# A minibinder against a CatB-related O-acetyltransferase

The surface covered by the binder lay along the N-terminal helical region of a CatB-related O-acetyltransferase from Bacillota and extended onto a neighboring loop. It presented a hydrophobic strip with basic residues at both ends. The starting binder had 63 residues and three helices.

Target sequence: MRLVKQLTKTFNSIFFLRRKGINISPLAYYDDKCKFEENIYIDRFCNLHDVVVNKYSYLGYGTFANSCEIGKYCSIGGDVKIGLGKHPLNFVSTSPIFYSDENSLGIKLVEGKRFTESSKVIIENDVWIGSNATIMGGVTIGNGAVIAAGAVVTKDVPPYAVVGGVPAKVIKYRFNEEEIRLLLKKQWWNWDIEKVKQHINQFTDVKRFVE

Starting binder sequence: SAEELLEAYEIEARRQGLDGDPRMQRVFREMREAVRNGISEDELHELFQRLMRREFPEELPAQ

The predicted pose of the binder on its target:
Amino acid sequence: MRLVKQLTKTFNSIFFLRRKGINISPLAYYDDKCKFEENIYIDRFCNLHDVVVNKYSYLGYGTFANSCEIGKYCSIGGDVKIGLGKHPLNFVSTSPIFYSDENSLGIKLVEGKRFTESSKVIIENDVWIGSNATIMGGVTIGNGAVIAAGAVVTKDVPPYAVVGGVPAKVIKYRFNEEEIRLLLKKQWWNWDIEKVKQHINQFTDVKRFVE
Amino acid sequence: SAEELLEAYEIEARRQGLDGDPRMQRVFREMREAVRNGISEDELHELFQRLMRREFPEELPAQ
């Protein structure tokens, strides 16, 4: 194995990704299960495990994500935690050494895993997650939802809901029911970029956009 | 930017333990000067490939 050849391949990969608009800070970590679409940004100190990031989304500095799919046009703040694992509340102990042979202590008291610690998080399209928010595993965050800074989301969030607090609760909706229905029907996040450009002046006026 | 690309290259060279090699130090010295003089990302990557072939011909002998 030649270190220079390996380094050259890594440099070529970094350059190639940047030309596709896949902008990942060299100070971020991501594993080999991650998949990145074009035109994304991942800031420094992010720590990503088994994460899909779709077009036009970004993750702010220091954000942790595990086992999640992030839709298009998402704005994810700094120091967000997505897909936190769970421990069994109804076992004698919450320690994974008693239910997993792949635990951080490396202690193998059992064979296999006897509890599912993590469940996939689905973050749909056009979601804004404020800095320092926490999204528990298994949650779905609907299209157009807003997660206030510092919120702890333990349950699914409906489309276009604004939620906040610990645990997070719906504060309001971004638009009235008819506007939400029309936005969900349009699915504008699936438009090609040329169609978005043709309608760009309506993006600041929901009433014009949905007419 | 070319500066961001160069930083990524420097970090990766350090991670792989090649940042102390005198040949790599020459490569990065020339790349830093080029960035300071306004090289584009595309040109910086081309410069990197030329410099690596120059400094490590036994490992990167052919185009």

All structures and binding effects described here were computed, not measured. Each design was made from, and compared with, the best one so far, called the working design. Edits always refer to the binder.

## Along the target's N-terminal helix

Introducing p.Tyr9Leu + p.Leu18Phe + p.Asp42Glu gave no appreciable shift in predicted binding. Binder Leu9 kept the tyrosine's contact with target Phe11 but no longer reached Ile14. Binder Phe18 exchanged target Leu3 for Arg2 while staying on Val4 and Leu7, and binder Glu42 preserved the salt bridge to target Arg19. Gains elsewhere, including a salt bridge from binder Asp21 to target Arg2, may have balanced the losses. The edits were not kept.

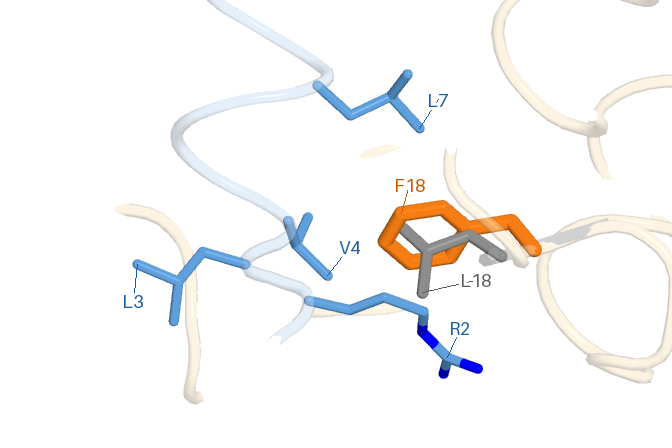
The p.Leu18Phe edit, with the old side chain in gray, the new one in orange and target Arg2, Leu3, Val4 and Leu7 in blue. Only one of the repeated predictions is pictured each time, with dashes for its possible hydrogen bonds; a bond that most other predictions lack is treated as absent in the text.

By prediction, p.Leu5Glu left the binder holding the target less tightly. Binder Leu5 had rested against target Phe15, and the variant could not be placed reliably. A carboxylate is costly to remove from water and probably made a poor neighbor for the aromatic ring. Leucine was retained.

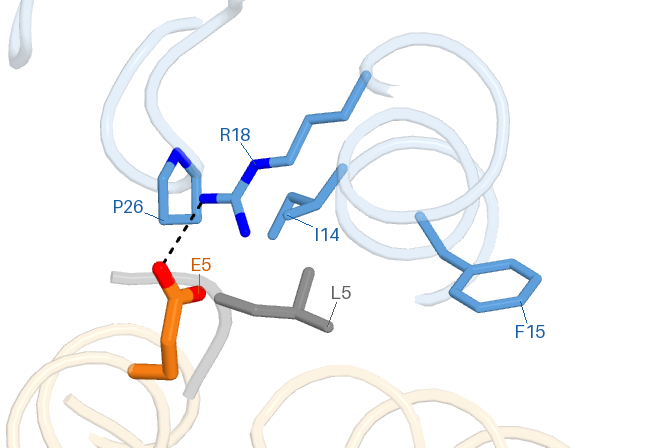
The p.Leu5Glu edit with target Ile14, Phe15, Arg18 and Pro26.

When p.Ala8Val + p.Asp42Leu + p.Phe48Arg was modeled, the complex was destabilized. Binder Ala8 had touched target Ile14 and Pro26, binder Asp42 had paired with target Arg19, and binder Phe48 had covered target Thr8 and Phe11. No dependable structure emerged. Losing a salt bridge and bringing a charge to the hydrophobic strip were both plausible costs, but neither was isolated. The starting binder remained the working design.

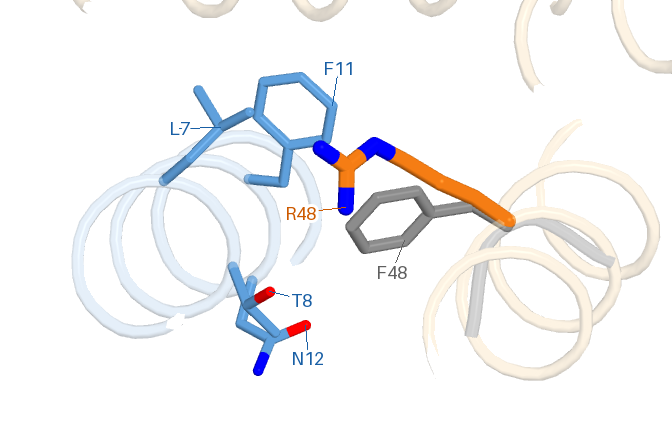
The p.Phe48Arg edit, superimposed on the earlier pose, with target Leu7, Thr8, Phe11 and Asn12.

For p.Gln16Tyr, the computed verdict was an improved binder. The glutamine had contacted only target Leu7, whereas the tyrosine lay against target Gln6 and Leu7 and formed a hydrogen bond with Thr10. A ring tipped with a hydroxyl apparently suited this partly polar edge, even though binder Glu12, Ala13 and Met24 lost contact with target Leu7. This became the working design.

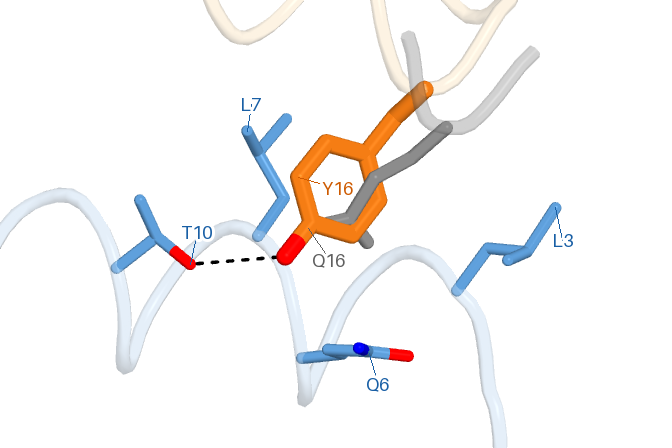
The p.Gln16Tyr edit with target Leu3, Gln6, Leu7 and Thr10.

Against the target, p.Glu59Asp was predicted to perform on par with the working design. The shorter acid, in the binder's C-terminal tail, stayed against target Val4 and added a salt bridge to Arg2, while binder Arg15 reached target Pro26. These additions brought no evident benefit, perhaps because water competes with surface ion pairs. Glutamate was retained.

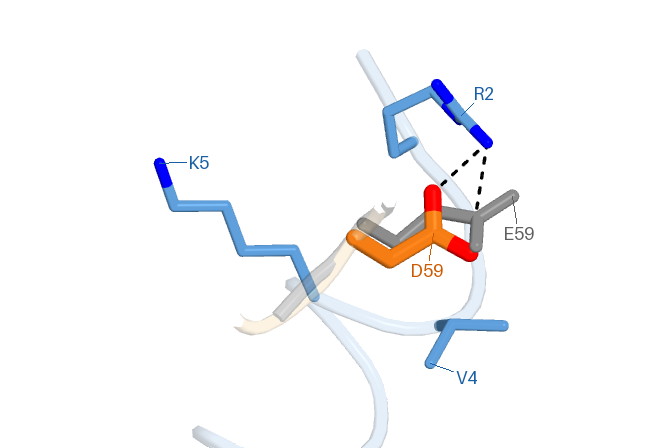
The p.Glu59Asp edit with target Arg2, Val4 and Lys5.

## Around target Arg18, Tyr41 and Asn12

Introducing p.Ala8Trp gave a large improvement in predicted binding. In the working design, this helix 1 alanine had touched only target Ile14. The indole spread across target Arg18, Asn23, Ile24, Ser25, Pro26 and Tyr41, probably filling space between helix, strands and loop that a methyl group could not. Binder Glu4 also gained packing and a hydrogen bond with target Tyr41, although binder Leu5 left target Phe15. The edit was carried forward.

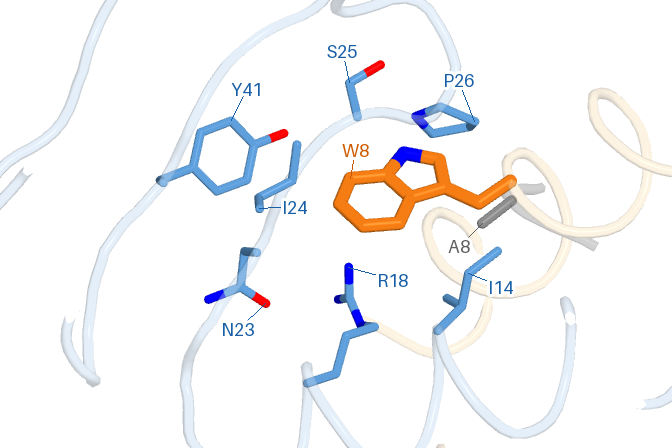
The p.Ala8Trp edit with target Ile14, Arg18, Asn23, Ile24, Ser25, Pro26 and Tyr41.

In the model, p.Glu4Phe left the binder holding the target far less tightly. Binder Glu4 had formed a salt bridge with target Arg18 and a hydrogen bond with Tyr41, but phenylalanine merely leaned on that arginine. Binder Trp8 also lost target Asn23, Ser25 and Tyr41 while gaining Ile14, suggesting that the glutamate helped seat the indole. The edit was discarded.

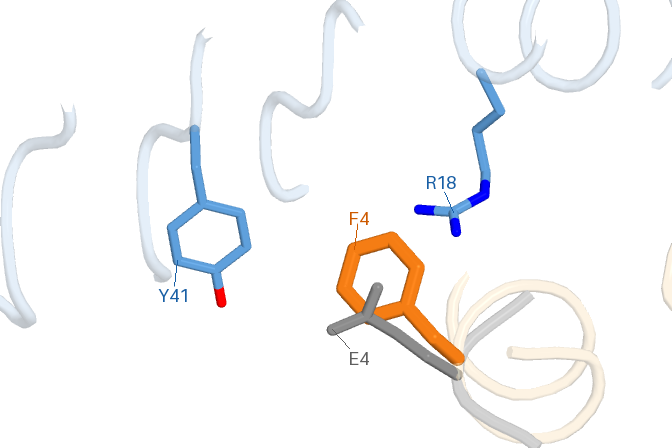
The p.Glu4Phe edit with target Arg18 and Tyr41.

When p.Gln49Asn was modeled, the complex was strongly destabilized. Binder Gln49, on helix 3, had been hydrogen-bonded to target Asn12. Asparagine carries the same amide on a chain one methylene shorter and may have fallen short of that partner, although the variant's placement was too uncertain to confirm this. Glutamine stayed.

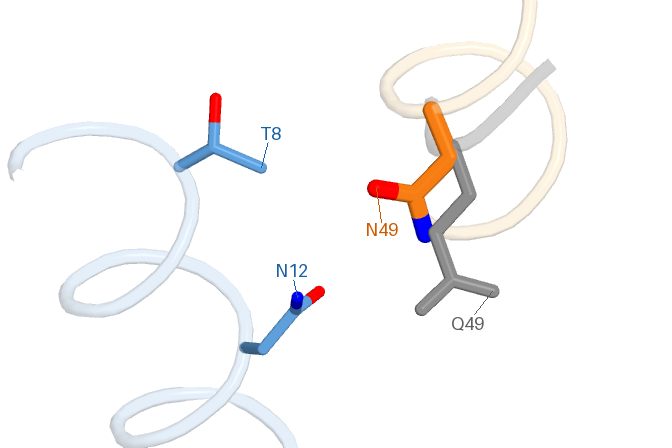
The p.Gln49Asn edit with target Thr8 and Asn12.

For p.Glu4Leu + p.Tyr9Arg + p.Glu59Arg, the computed verdict was a severely impaired binder. Binder Glu4 had engaged target Arg18 and Tyr41, and binder Tyr9 had covered target Phe11 and Ile14. Binder Glu59 had touched target Met1 and Val4, with a hydrogen bond to the methionine's backbone. The variant found no reliable arrangement. Removing acids and adding arginines probably disfavored this basic surface, but the effects could not be separated, and none of the edits was kept.

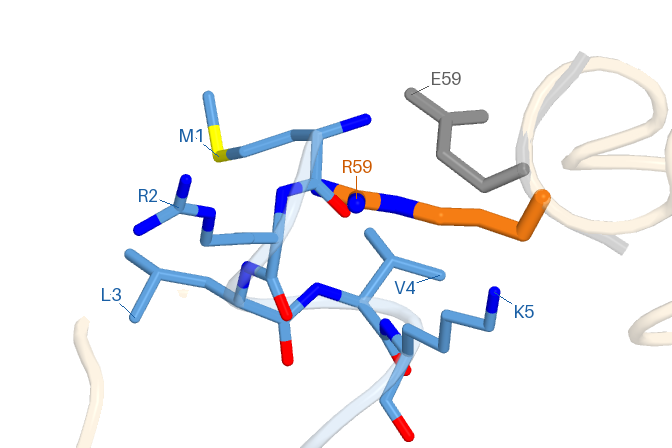
The p.Glu59Arg edit, superimposed on the earlier pose, with target Met1 through Lys5.

## The binder's helices and C-terminal tail

Against the target, p.Tyr16Met was predicted to perform worse than the working design. Methionine still met target Gln6 and Leu7 but gave up both packing and hydrogen bonding with Thr10. Elsewhere, binder Ala13 regained target Leu7, and binder Leu60 lost target Thr8. Since neither glutamine nor methionine engaged target Thr10, that interaction plausibly explained the advantage of tyrosine, which was retained.

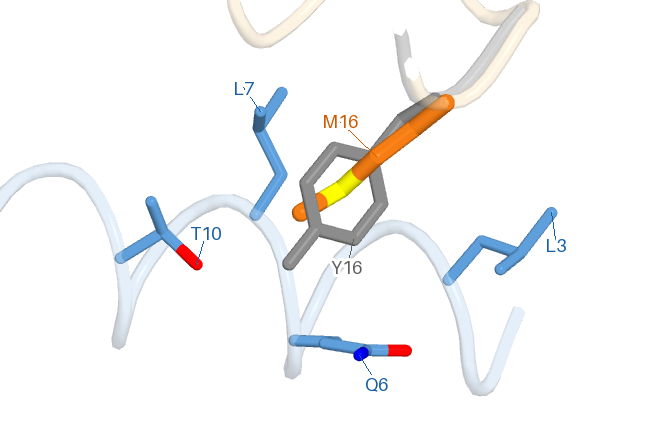
The p.Tyr16Met edit with target Leu3, Gln6, Leu7 and Thr10.

Introducing p.Glu12Met + p.Met31Gly + p.Leu60Phe gave an improvement in predicted binding. Binder Met12 kept target Thr10 and Pro26 but lost Phe11, and binder Phe60 kept target Thr8 but lost Val4. Position 31, in binder helix 2, made no persistent target contact before or after. Binder Leu5 returned to target Phe15, and binder Tyr9 gained a hydrogen bond to the backbone of target Phe11. Binder His45 exchanged target Asn12 for Phe16, while binder Phe48 lost target Thr8. This mixture did not clearly explain the gain, and the three edits were carried forward together.

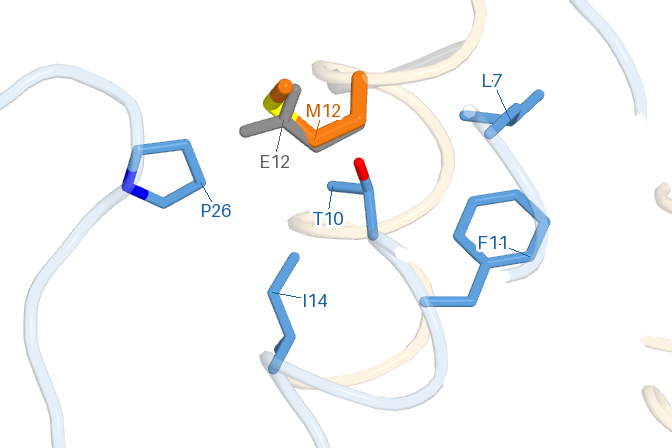
The p.Glu12Met edit with target Leu7, Thr10, Phe11, Ile14 and Pro26.

By prediction, p.Glu59Lys left the binder holding the target much less tightly. Binder Glu59 had touched only target Val4 at this stage, and the variant could not be positioned with confidence. That modest contact hardly explained the loss, which more likely reflected repulsion from the target's nearby N terminus, Arg2 and Lys5. The edit was discarded.

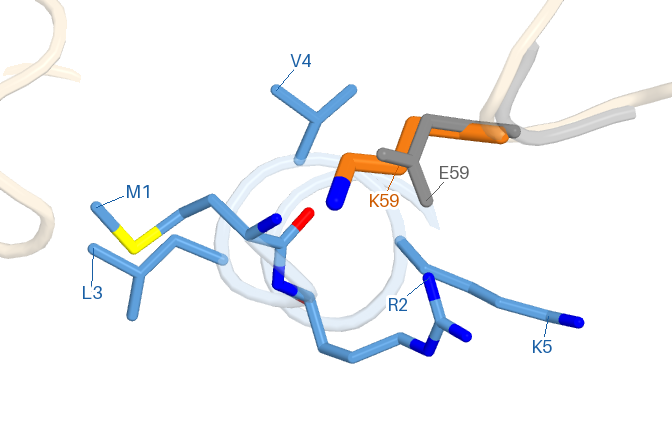
The p.Glu59Lys edit, superimposed on the earlier pose, with target Met1 through Lys5.

When p.Trp8Ala was modeled, the complex was greatly destabilized. Alanine reached only target Ile14 and Pro26, giving up the indole's contacts with target Arg18, Asn23, Ile24, Ser25 and Tyr41. Binder Glu4 also lost its hold on target Tyr41, again suggesting that the two binder residues supported each other. Tryptophan stayed.

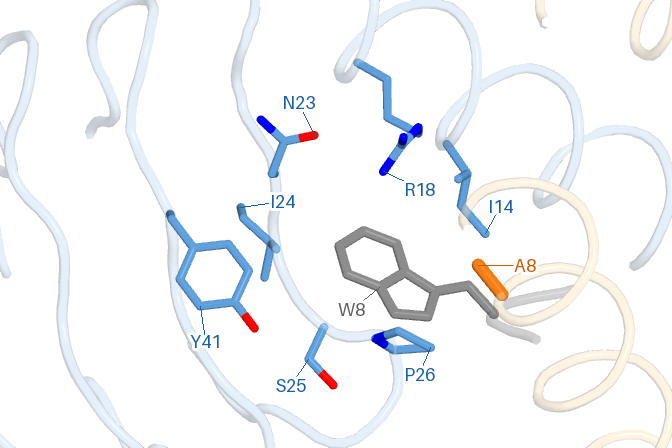
The p.Trp8Ala edit with target Ile14, Arg18, Asn23, Ile24, Ser25, Pro26 and Tyr41.

For p.Glu59Arg alone, the computed verdict was a greatly impaired binder. The glutamate had lain against target Val4, and no trustworthy structure was obtained with arginine. Because aspartate had been tolerated earlier while both basic residues were not, charge seemed more important here than length. The working design was unchanged.

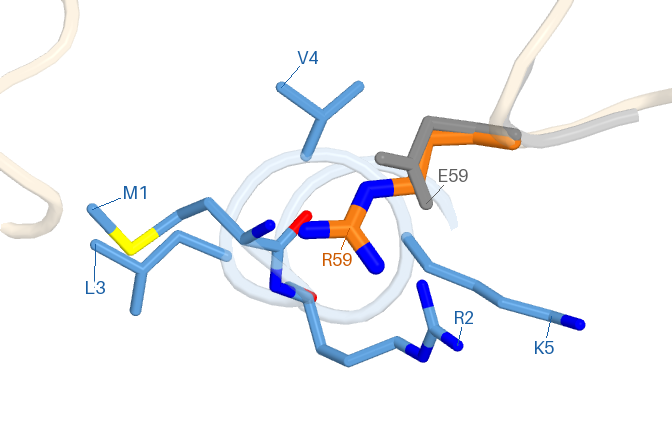
The p.Glu59Arg edit, overlaid on the earlier pose, with target Met1 through Lys5.

Against the target, p.Met24Lys + p.Phe28Ser + p.Phe56Tyr was predicted to perform far worse than the working design. Binder Met24, Phe28 and Phe56 had covered target Leu7, Phe11 and Val4, respectively, and the variant's binding geometry was unresolved. Each edit added polarity opposite the hydrophobic strip, which may have weakened the interface or the binder's own core, but no single edit could be blamed. None was kept.

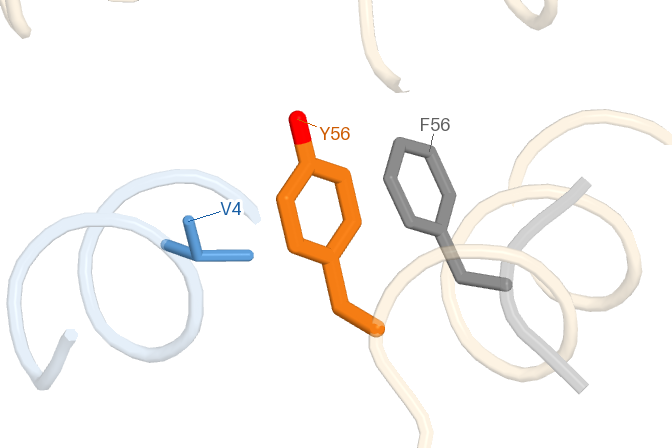
The p.Phe56Tyr edit with target Val4.

## The interface as a whole

The best design carried p.Ala8Trp + p.Glu12Met + p.Gln16Tyr + p.Met31Gly + p.Leu60Phe. It had a confidently modeled interface and was predicted to bind far better than the starting binder.

Final binder sequence: SAEELLEWYEIMARRYGLDGDPRMQRVFREGREAVRNGISEDELHELFQRLMRREFPEEFPAQ

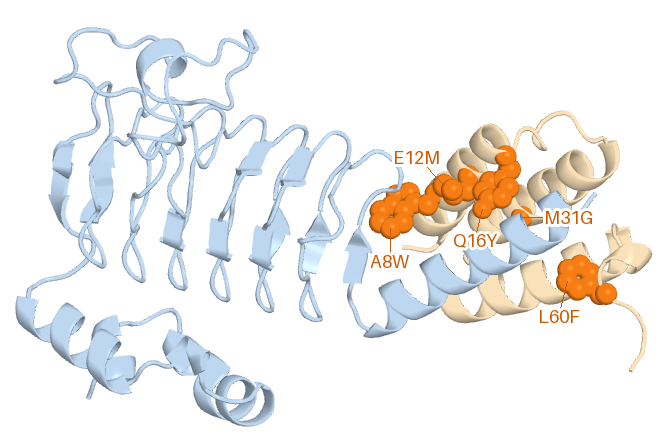
The final complex, with the target in pale blue, the binder in pale orange and side chains that differ from the start as orange spheres.

The predictions most strongly favored tryptophan at binder position 8, reaching target Arg18, Tyr41 and the Asn23 to Pro26 segment, with glutamate beside it at binder position 4. They also favored tyrosine at binder position 16 for target Thr10, glutamine over asparagine at position 49 for target Asn12, and an acid at position 59 near the target's N terminus. Hydrophobic or aromatic side chains at binder positions 5, 9, 18, 24, 28, 48 and 56 covered the strip from target Leu3 to Phe15, although most were varied only in combination, as were binder positions 12, 31 and 60. Binder Glu41 and Asp42 supplied acids for target Arg18 and Arg19.

The predictions argued against shrinking binder Trp8, removing the polar groups of binder Glu4 or Tyr16, and placing a basic residue at binder position 59. They also disfavored an acid at binder position 5 and, less conclusively, other added charge or polarity facing the hydrophobic strip.